# Designing a minibinder against a universal stress protein

The binder covers a surface formed by the last β-strand of a universal stress protein from Comamonadaceae, a neighbouring helix and the N-terminus. In the starting design, the second strand of the 71-residue minibinder pairs with that target strand, while its helix lies against the target's helix and N-terminus. All structures and binding effects described here are inferred by computation, not observed.

Target sequence: MFKRILVPIDGSETSKKALGVAVQMASEAGGSIRIIHALDDLSFMSGHDRRGDLISVAQENAKTLLAEAAASARAKGIDADWKFIEKLGVRLGETVASEASEWNADLIVVGTHGRKGLERVLLGSGAEQVIRAAATPVLIVRGGG

Starting design: MESKIKIFLDLDNGEILEFNFKVPDEKGPKQFRIKYSPDKGFFSKFFKLVENLPNGKDDFDEFEKFVKKYQ

A model of the two together, with the target as the first chain:
């Protein structure tokens, strides 16, 4: 257990801290990390994105975020890769749970706040959805506030 | 049948690590709290004990001893 760690990220400070914890655990276990980012509401964007500019920017930003996160983990000696996930009509928690199963993750590491979180406490749609949907153990990294 | 286990590790910087497990054949949910210690090997031992919790009752006994030491 804790040899194949799945880390969903969104560029927030809490997701960076979650990745830091996952890197520490993988280093001690000799394990690997898969870093994912899922855009779970792109159907709304495509309906309002007449030229596809918003979707293209979101996809490019997601891939840059993932590549930088994986490079950071690899710089610390971790066997890390990344995967961008784009599934229409699928909730984030189900997307994460599905990837954990398909990749045979033995741990999922998530932060408690997304990019828009200002408060310490909203277990928004992300982390709580993952706990409910996944059979894989879930580590939540909670901030001090 | 699955039981839910939660483990809270309070870190010195105010962060909390919350582990959520689904384990077979446990009666009712269980929660544990531990404070971080600067003792050498604390994290290695903690993660090894947590990793082994789904393996059975003897691993719960060892984990409970660890909790009491750092409570």
């Amino acid at each position: 257990m804790f040899k194949r760690i799945l880390v969903p990220i969104d560029g927030s400070e809490t997701s960076k801290k979650a990745l830091g914890v996952a890197v520490q655990m993988a280093s001690e276990a000799g394990g690997s990390i898969r870093i994912i980012h899922a855009l779970d509401d792109l159907s709304f964007m495509s309906g309002h994105d007449r030229r596809g500019d918003l979707i293209s920017v979101a996809q490019e930003n997601a891939k840059t975020l993932l590549a930088e996160a994986a490079a950071s983990a690899r710089a610390k000696g971790i066997d890390a890769d990344w995967k961008f996930i784009e599934k229409l009509g699928v909730r984030l928690g189900e997307t994460v749970a599905s990837e954990a199963s398909e990749w045979n993750a033995d741990l999922i590491v998530v932060g408690t706040h997304g990019r828009k979180g200002l408060e310490r406490v909203l277990l928004g749609s992300g982390a709580e959805q993952v706990i409910r949907a996944a059979a894989t153990p879930v580590l939540i990294v909670r901030g001090g506030g | 049948m699955e039981s839910k286990i939660k483990i809270f590790l309070d870190l010195d910087n105010g962060e909390i690590l919350e582990f959520n497990f689904k384990v077979p054949d446990e009666k009712g949910p269980k929660q544990f709290r531990i404070k971080y210690s600067p003792d050498k090997g604390f994290f290695s031992k903690f993660f090894k004990l947590v990793e082994n919790l789904p393996n059975g009752k003897d691993d719960f006994d060892e984990f409970e001893k660890f909790v009491k030491k750092y409570q």

Each candidate is made from the best design so far and compared with it. Mutations always refer to the binder.

## N20H

Binder Asn20 forms a backbone hydrogen bond with target Val138 and rests against Ile131. The N20H variant is predicted to bind far more weakly than the starting design. No reliable complex emerges, perhaps because the ring fits poorly beside the paired strands.

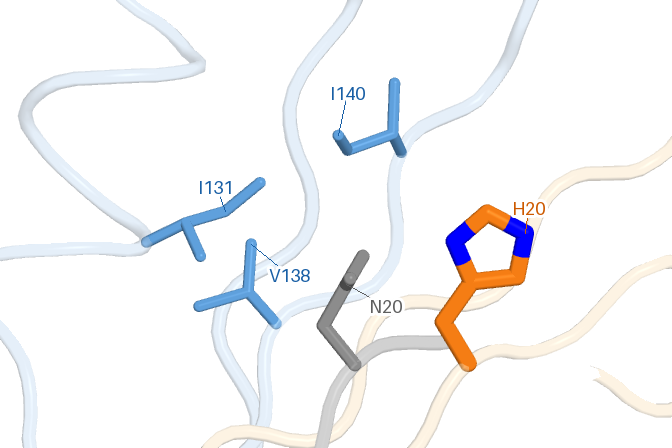
N20H laid onto the earlier pose near target Ile131, Val138 and Ile140, with the old side chain gray, the new one orange and target residues blue. In every panel, a dashed line is a polar contact in that particular model; the text goes by what most predictions agree on, which may be fewer bonds.

## F19E

Binder Phe19 lies against target Leu139. With F19E, the modelled interaction suffers greatly, and the binder cannot be placed with confidence. Burying a carboxylate against a hydrophobic surface is probably costly.

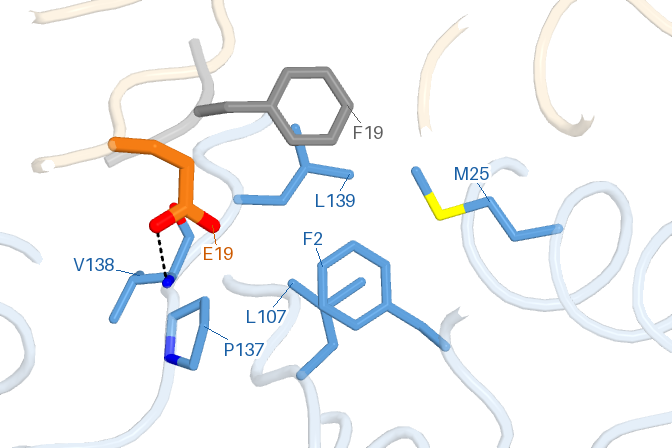
F19E near target Phe2, Met25, Leu107 and Leu139.

## F21W and E51L

Binder Phe21 touches target Pro137, while Glu51, in the helix, contacts target Met1 and Phe2 and hydrogen-bonds to the Met1 backbone. Predicted affinity declines steeply, leaving no dependable structure. Either the larger ring or the loss of glutamate's hydrogen bond could be responsible.

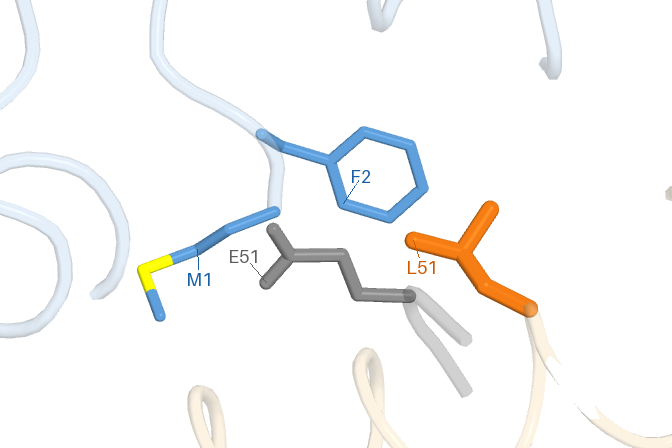
E51L beside target Met1 and Phe2.

## G14L and F19Y

Binder Gly14 grazes target Gly143 and Gly144, and Phe19 meets target Leu139. This candidate is expected to be a much worse binder, and its placement is uncertain. Leucine may crowd the start of the strand, or the tyrosine hydroxyl may be buried unfavourably.

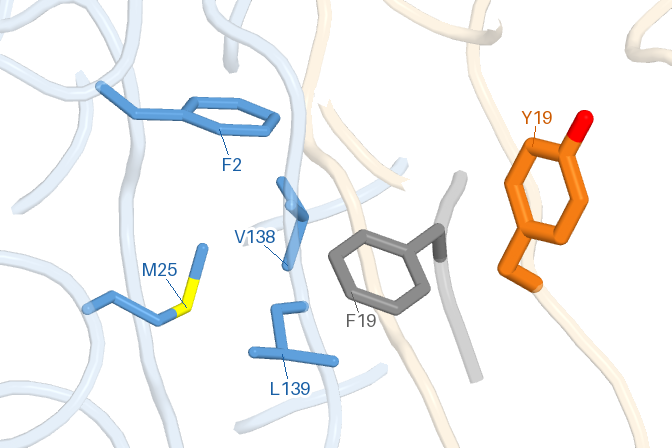
F19Y laid onto the earlier pose near target Phe2, Met25, Val138 and Leu139.

## F47M

Phe47, in the binder's helix, rests on target Met25. The computed affinity of F47M comes out ahead of the starting design's. Met47 contacts target Phe2 instead, and binder Leu17 gains target Leu139, suggesting that a flexible hydrophobic chain lets the surfaces settle together. F47M is carried forward.

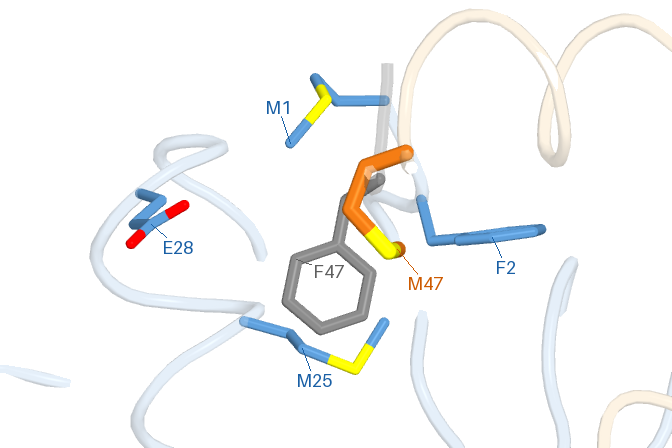
F47M near target Met1, Phe2, Met25 and Glu28.

## E15K and E51M

Binder Glu15, which initially formed a salt bridge with target Lys17, now only brushes it and the target's C-terminal residues. Binder Glu51 hydrogen-bonds to the target's Met1 backbone. Predicted binding is weaker than that of the best design so far. Binder Met51 still touches target Met1 and Phe2 but loses the hydrogen bond, while binder Lys15 makes only glancing contacts and brings a like charge toward target Lys17. Either change may contribute.

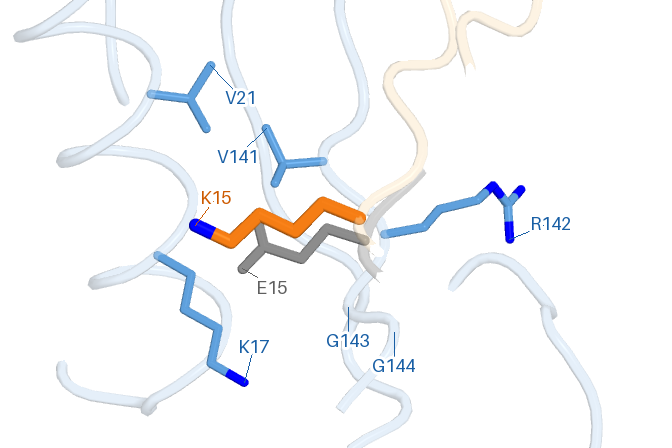
E15K near target Lys17, Val21, Arg142 and Gly144.

## N20V

Binder Asn20 still adjoins target Ile131 and pairs with Val138. The predicted interaction suffers severely with N20V, and no credible complex forms. Valine generally suits strands, so this result and N20H together suggest a preference for asparagine's particular shape and polarity, which its backbone hydrogen bond does not explain.

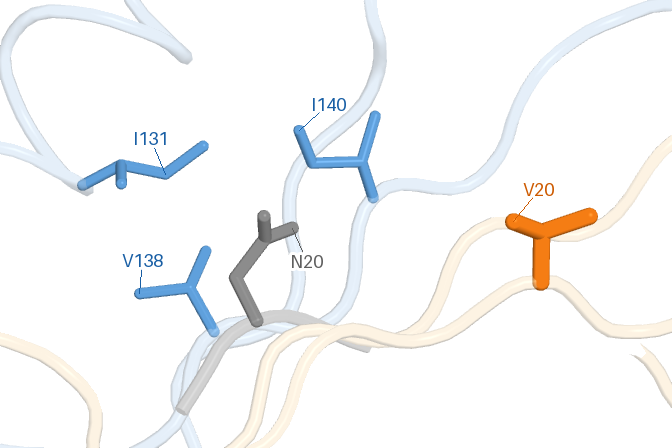
N20V laid onto the earlier pose near target Ile131, Val138 and Ile140.

## M47V

Binder Met47 contacts target Phe2. For M47V, computed affinity holds roughly steady. Val47 touches both target Phe2 and Met25. Elsewhere, binder Glu15 regains its salt bridge and Phe19 and Phe43 reach the target helix, but Leu17 loses target Leu139. The site appears to accept different aliphatic side chains, and methionine is retained.

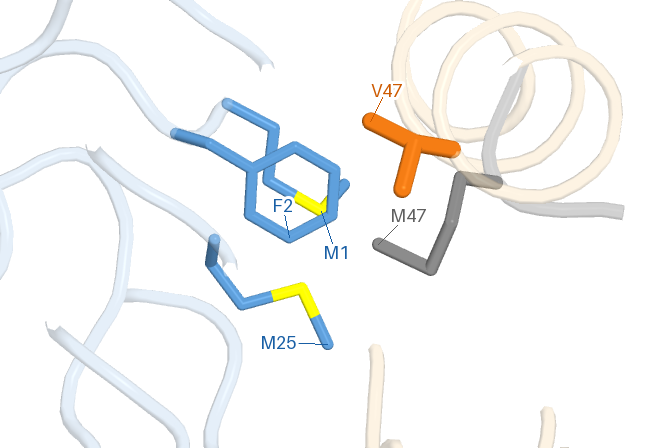
M47V near target Met1, Phe2 and Met25.

## L17A

Binder Leu17 nestles among target Val21, Leu139 and Val141. L17A is predicted to be a far poorer binder. Alanine only skims target Leu139 and Ile140, and binder Glu51 loses its hydrogen bond. New contacts from binder Glu15 and Phe19 do not compensate, probably because the methyl group leaves a hydrophobic hollow unfilled.

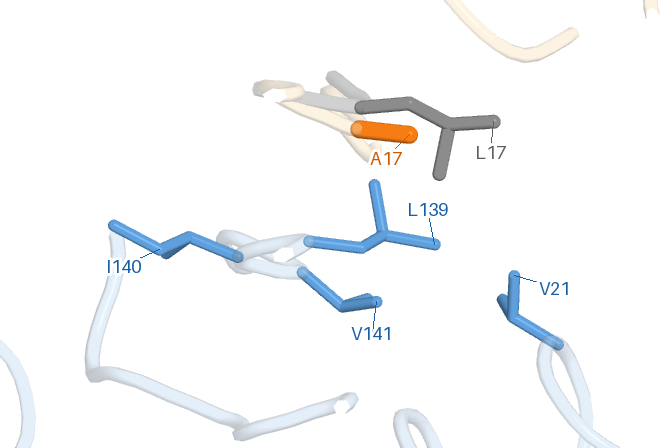
L17A near target Val21, Leu139, Ile140 and Val141.

## K22E and E51S

Binder Lys22 hydrogen-bonds to the backbone of target Ile131, Arg132 and Ala134, and Glu51 to that of target Met1. Modelled affinity comes out far behind, with no trustworthy binding arrangement. Glutamate cannot donate lysine's hydrogen bonds and serine may be too short to reach the target's N-terminus, but their effects cannot be separated.

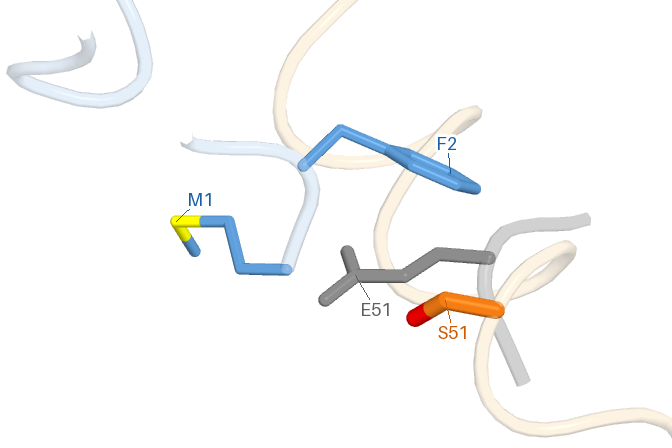
E51S beside target Met1 and Phe2.

## F19M and F43L

Binder Phe19 contacts target Leu139, whereas Phe43, in the helix, scarcely reaches target Glu28. Binding is predicted to be stronger than that of the best design so far. Binder Met19 touches target Met1, Phe2 and Leu139, and Leu43 meets target Gln24. The Glu15 salt bridge returns, and binder Met47 and Pro54 gain contacts, although Lys22 loses its hydrogen bonds. More pliable side chains may fit better than the rings, though neither mutation can be credited alone. Both are kept.

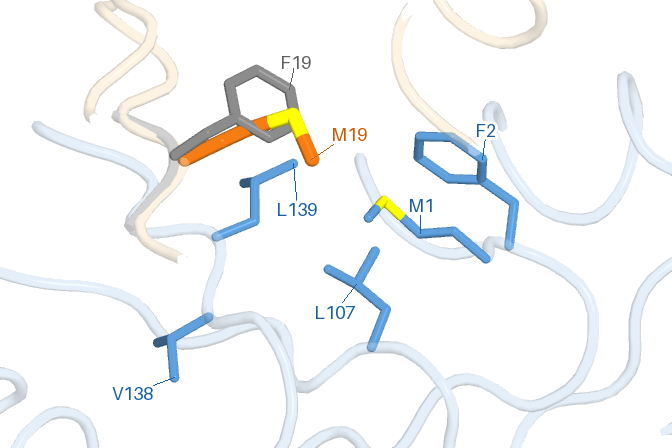
F19M near target Met1, Phe2, Leu107 and Leu139.

## M47Q and V50S

Binder Met47 now spans target Phe2, Met25 and Glu28, while Val50 lightly touches target Met1. The computed interaction suffers heavily, and the binder finds no convincing position. Both mutations add polar groups, which probably suit this largely hydrophobic patch poorly.

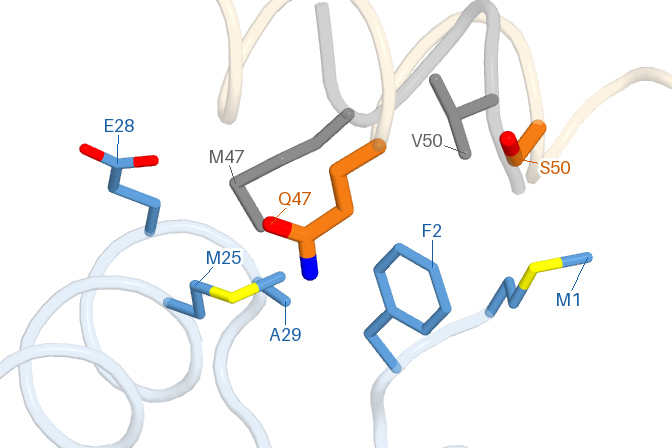
M47Q and V50S near target Met1, Phe2, Met25, Glu28 and Ala29.

## N52D and P54I

Binder Asn52 has no persistent target contact, and Pro54 lies against target Met1 and Pro137. Predicted affinity improves. Asp52 also lacks lasting contacts, and Ile54 only grazes target Pro137. Binder Met19 gains target Leu107 and Leu43 gains Met25, while Met19, Met47 and Glu51 each lose a contact. These exchanges do not clearly explain the gain, although the end of the helix may have readjusted. Both mutations are carried forward.

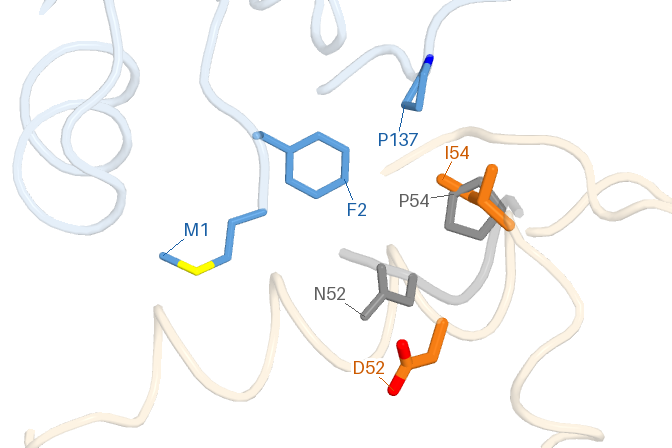
P54I and N52D near target Met1, Phe2 and Pro137.

## E15R and E18I

Binder Glu15 forms a salt bridge with target Lys17. Binder Glu18 forms another with target Arg142 and pairs with the Ile140 backbone. The candidate is expected to bind much worse, and no complex is modelled with confidence. Removing both acids and adding a positive charge probably spoils the match to this basic surface.

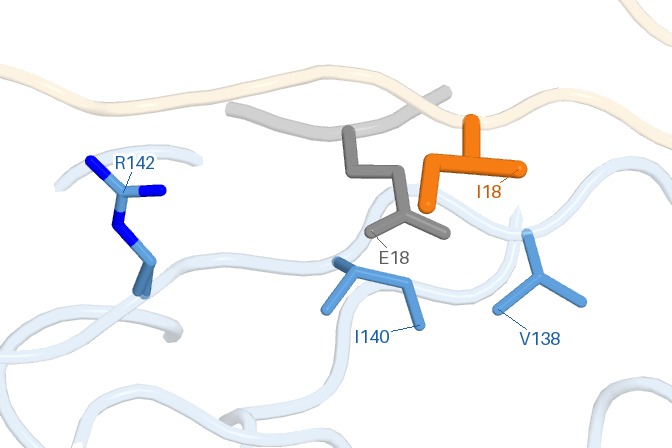
E18I near target Val138, Ile140 and Arg142.

## K22R

Binder Lys22 no longer makes a consistent target contact. The predicted affinity of K22R comes out far behind that of the best design so far. Arginine makes no lasting contact either, yet the binder adopts a different pose. Local contacts do not explain why.

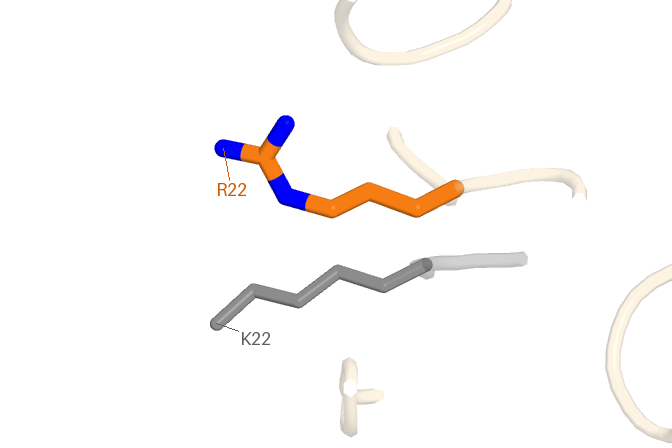
K22R, with the old binder laid onto the new pose and no target residue close enough to draw.

## L49Q

Leu49, in the binder's helix, makes no sustained contact with the target. L49Q is computed to bind more weakly. Gln49 also stays off the interface, but contacts shift: binder Ile16 and Met47 gain target Arg142 and Leu107, while Leu17 and Leu43 lose target Val21 and Glu28. Leucine may support the binder's own fold.

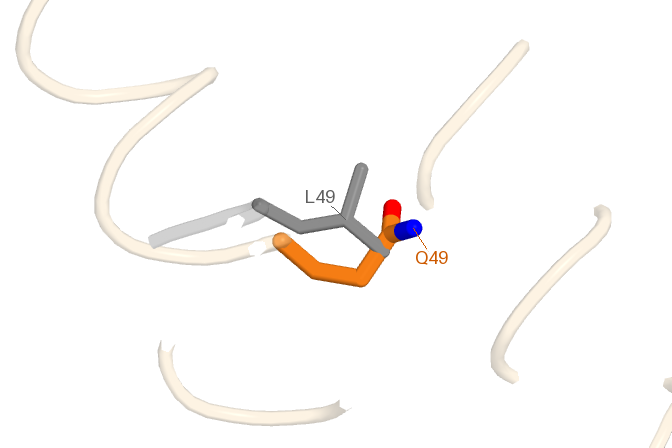
L49Q, with no target residue close enough to draw.

## L43Y

Binder Leu43 lies along target Gln24, Met25 and Glu28. With L43Y, the modelled interaction suffers. Tyrosine keeps these contacts, and both it and binder Ser44 gain backbone-mediated hydrogen bonds to target Glu28. The contacts therefore do not account for the decline, though the ring may be too bulky.

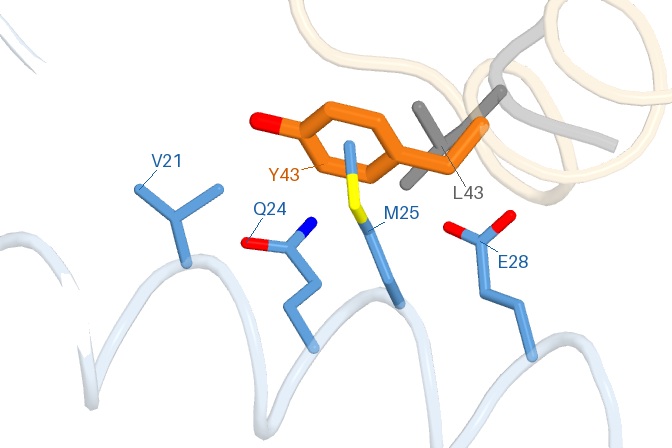
L43Y near target Val21, Gln24, Met25 and Glu28.

## The final design

The best design overall carries F19M, F43L, F47M, N52D and P54I. It is predicted to bind far better than the starting design, with a confidently modelled interface.

Final sequence: MESKIKIFLDLDNGEILEMNFKVPDEKGPKQFRIKYSPDKGFLSKFMKLVEDLINGKDDFDEFEKFVKKYQ

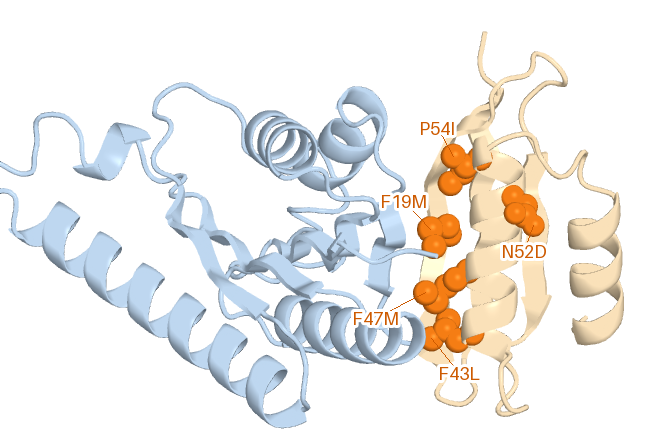
The final complex, with the target pale blue, the binder pale orange and side chains that differ from the start as orange spheres.

## What the target wants from a binder

The predictions favour a strand whose positions 16, 18 and 20 pair with the backbone of target Arg142, Ile140 and Val138. Binder position 17 needs a substantial hydrophobic side chain against target Val21 and Val141, and position 19 a nonpolar one, such as methionine, against target Leu107 and Leu139. Asparagine is preferred at 20, and Phe21 covers target Pro137. Glutamates at binder positions 15 and 18 complement target Lys17 and Arg142, although neither was mutated alone.

On the binder's helix, the models favour leucine over tyrosine at 43, against target Gln24, Met25 and Glu28, and methionine or valine at 47, against target Phe2 and Met25. Binder Val50 and Glu51 engage the target's N-terminus, and every candidate replacing either fared worse, always alongside another mutation.

The predictions argue against putting polar groups into the hydrophobic patches, shrinking binder Leu17 or reversing the strand's negative charges. They also favour keeping binder Lys22 and Leu49, which appear to matter even without lasting target contacts.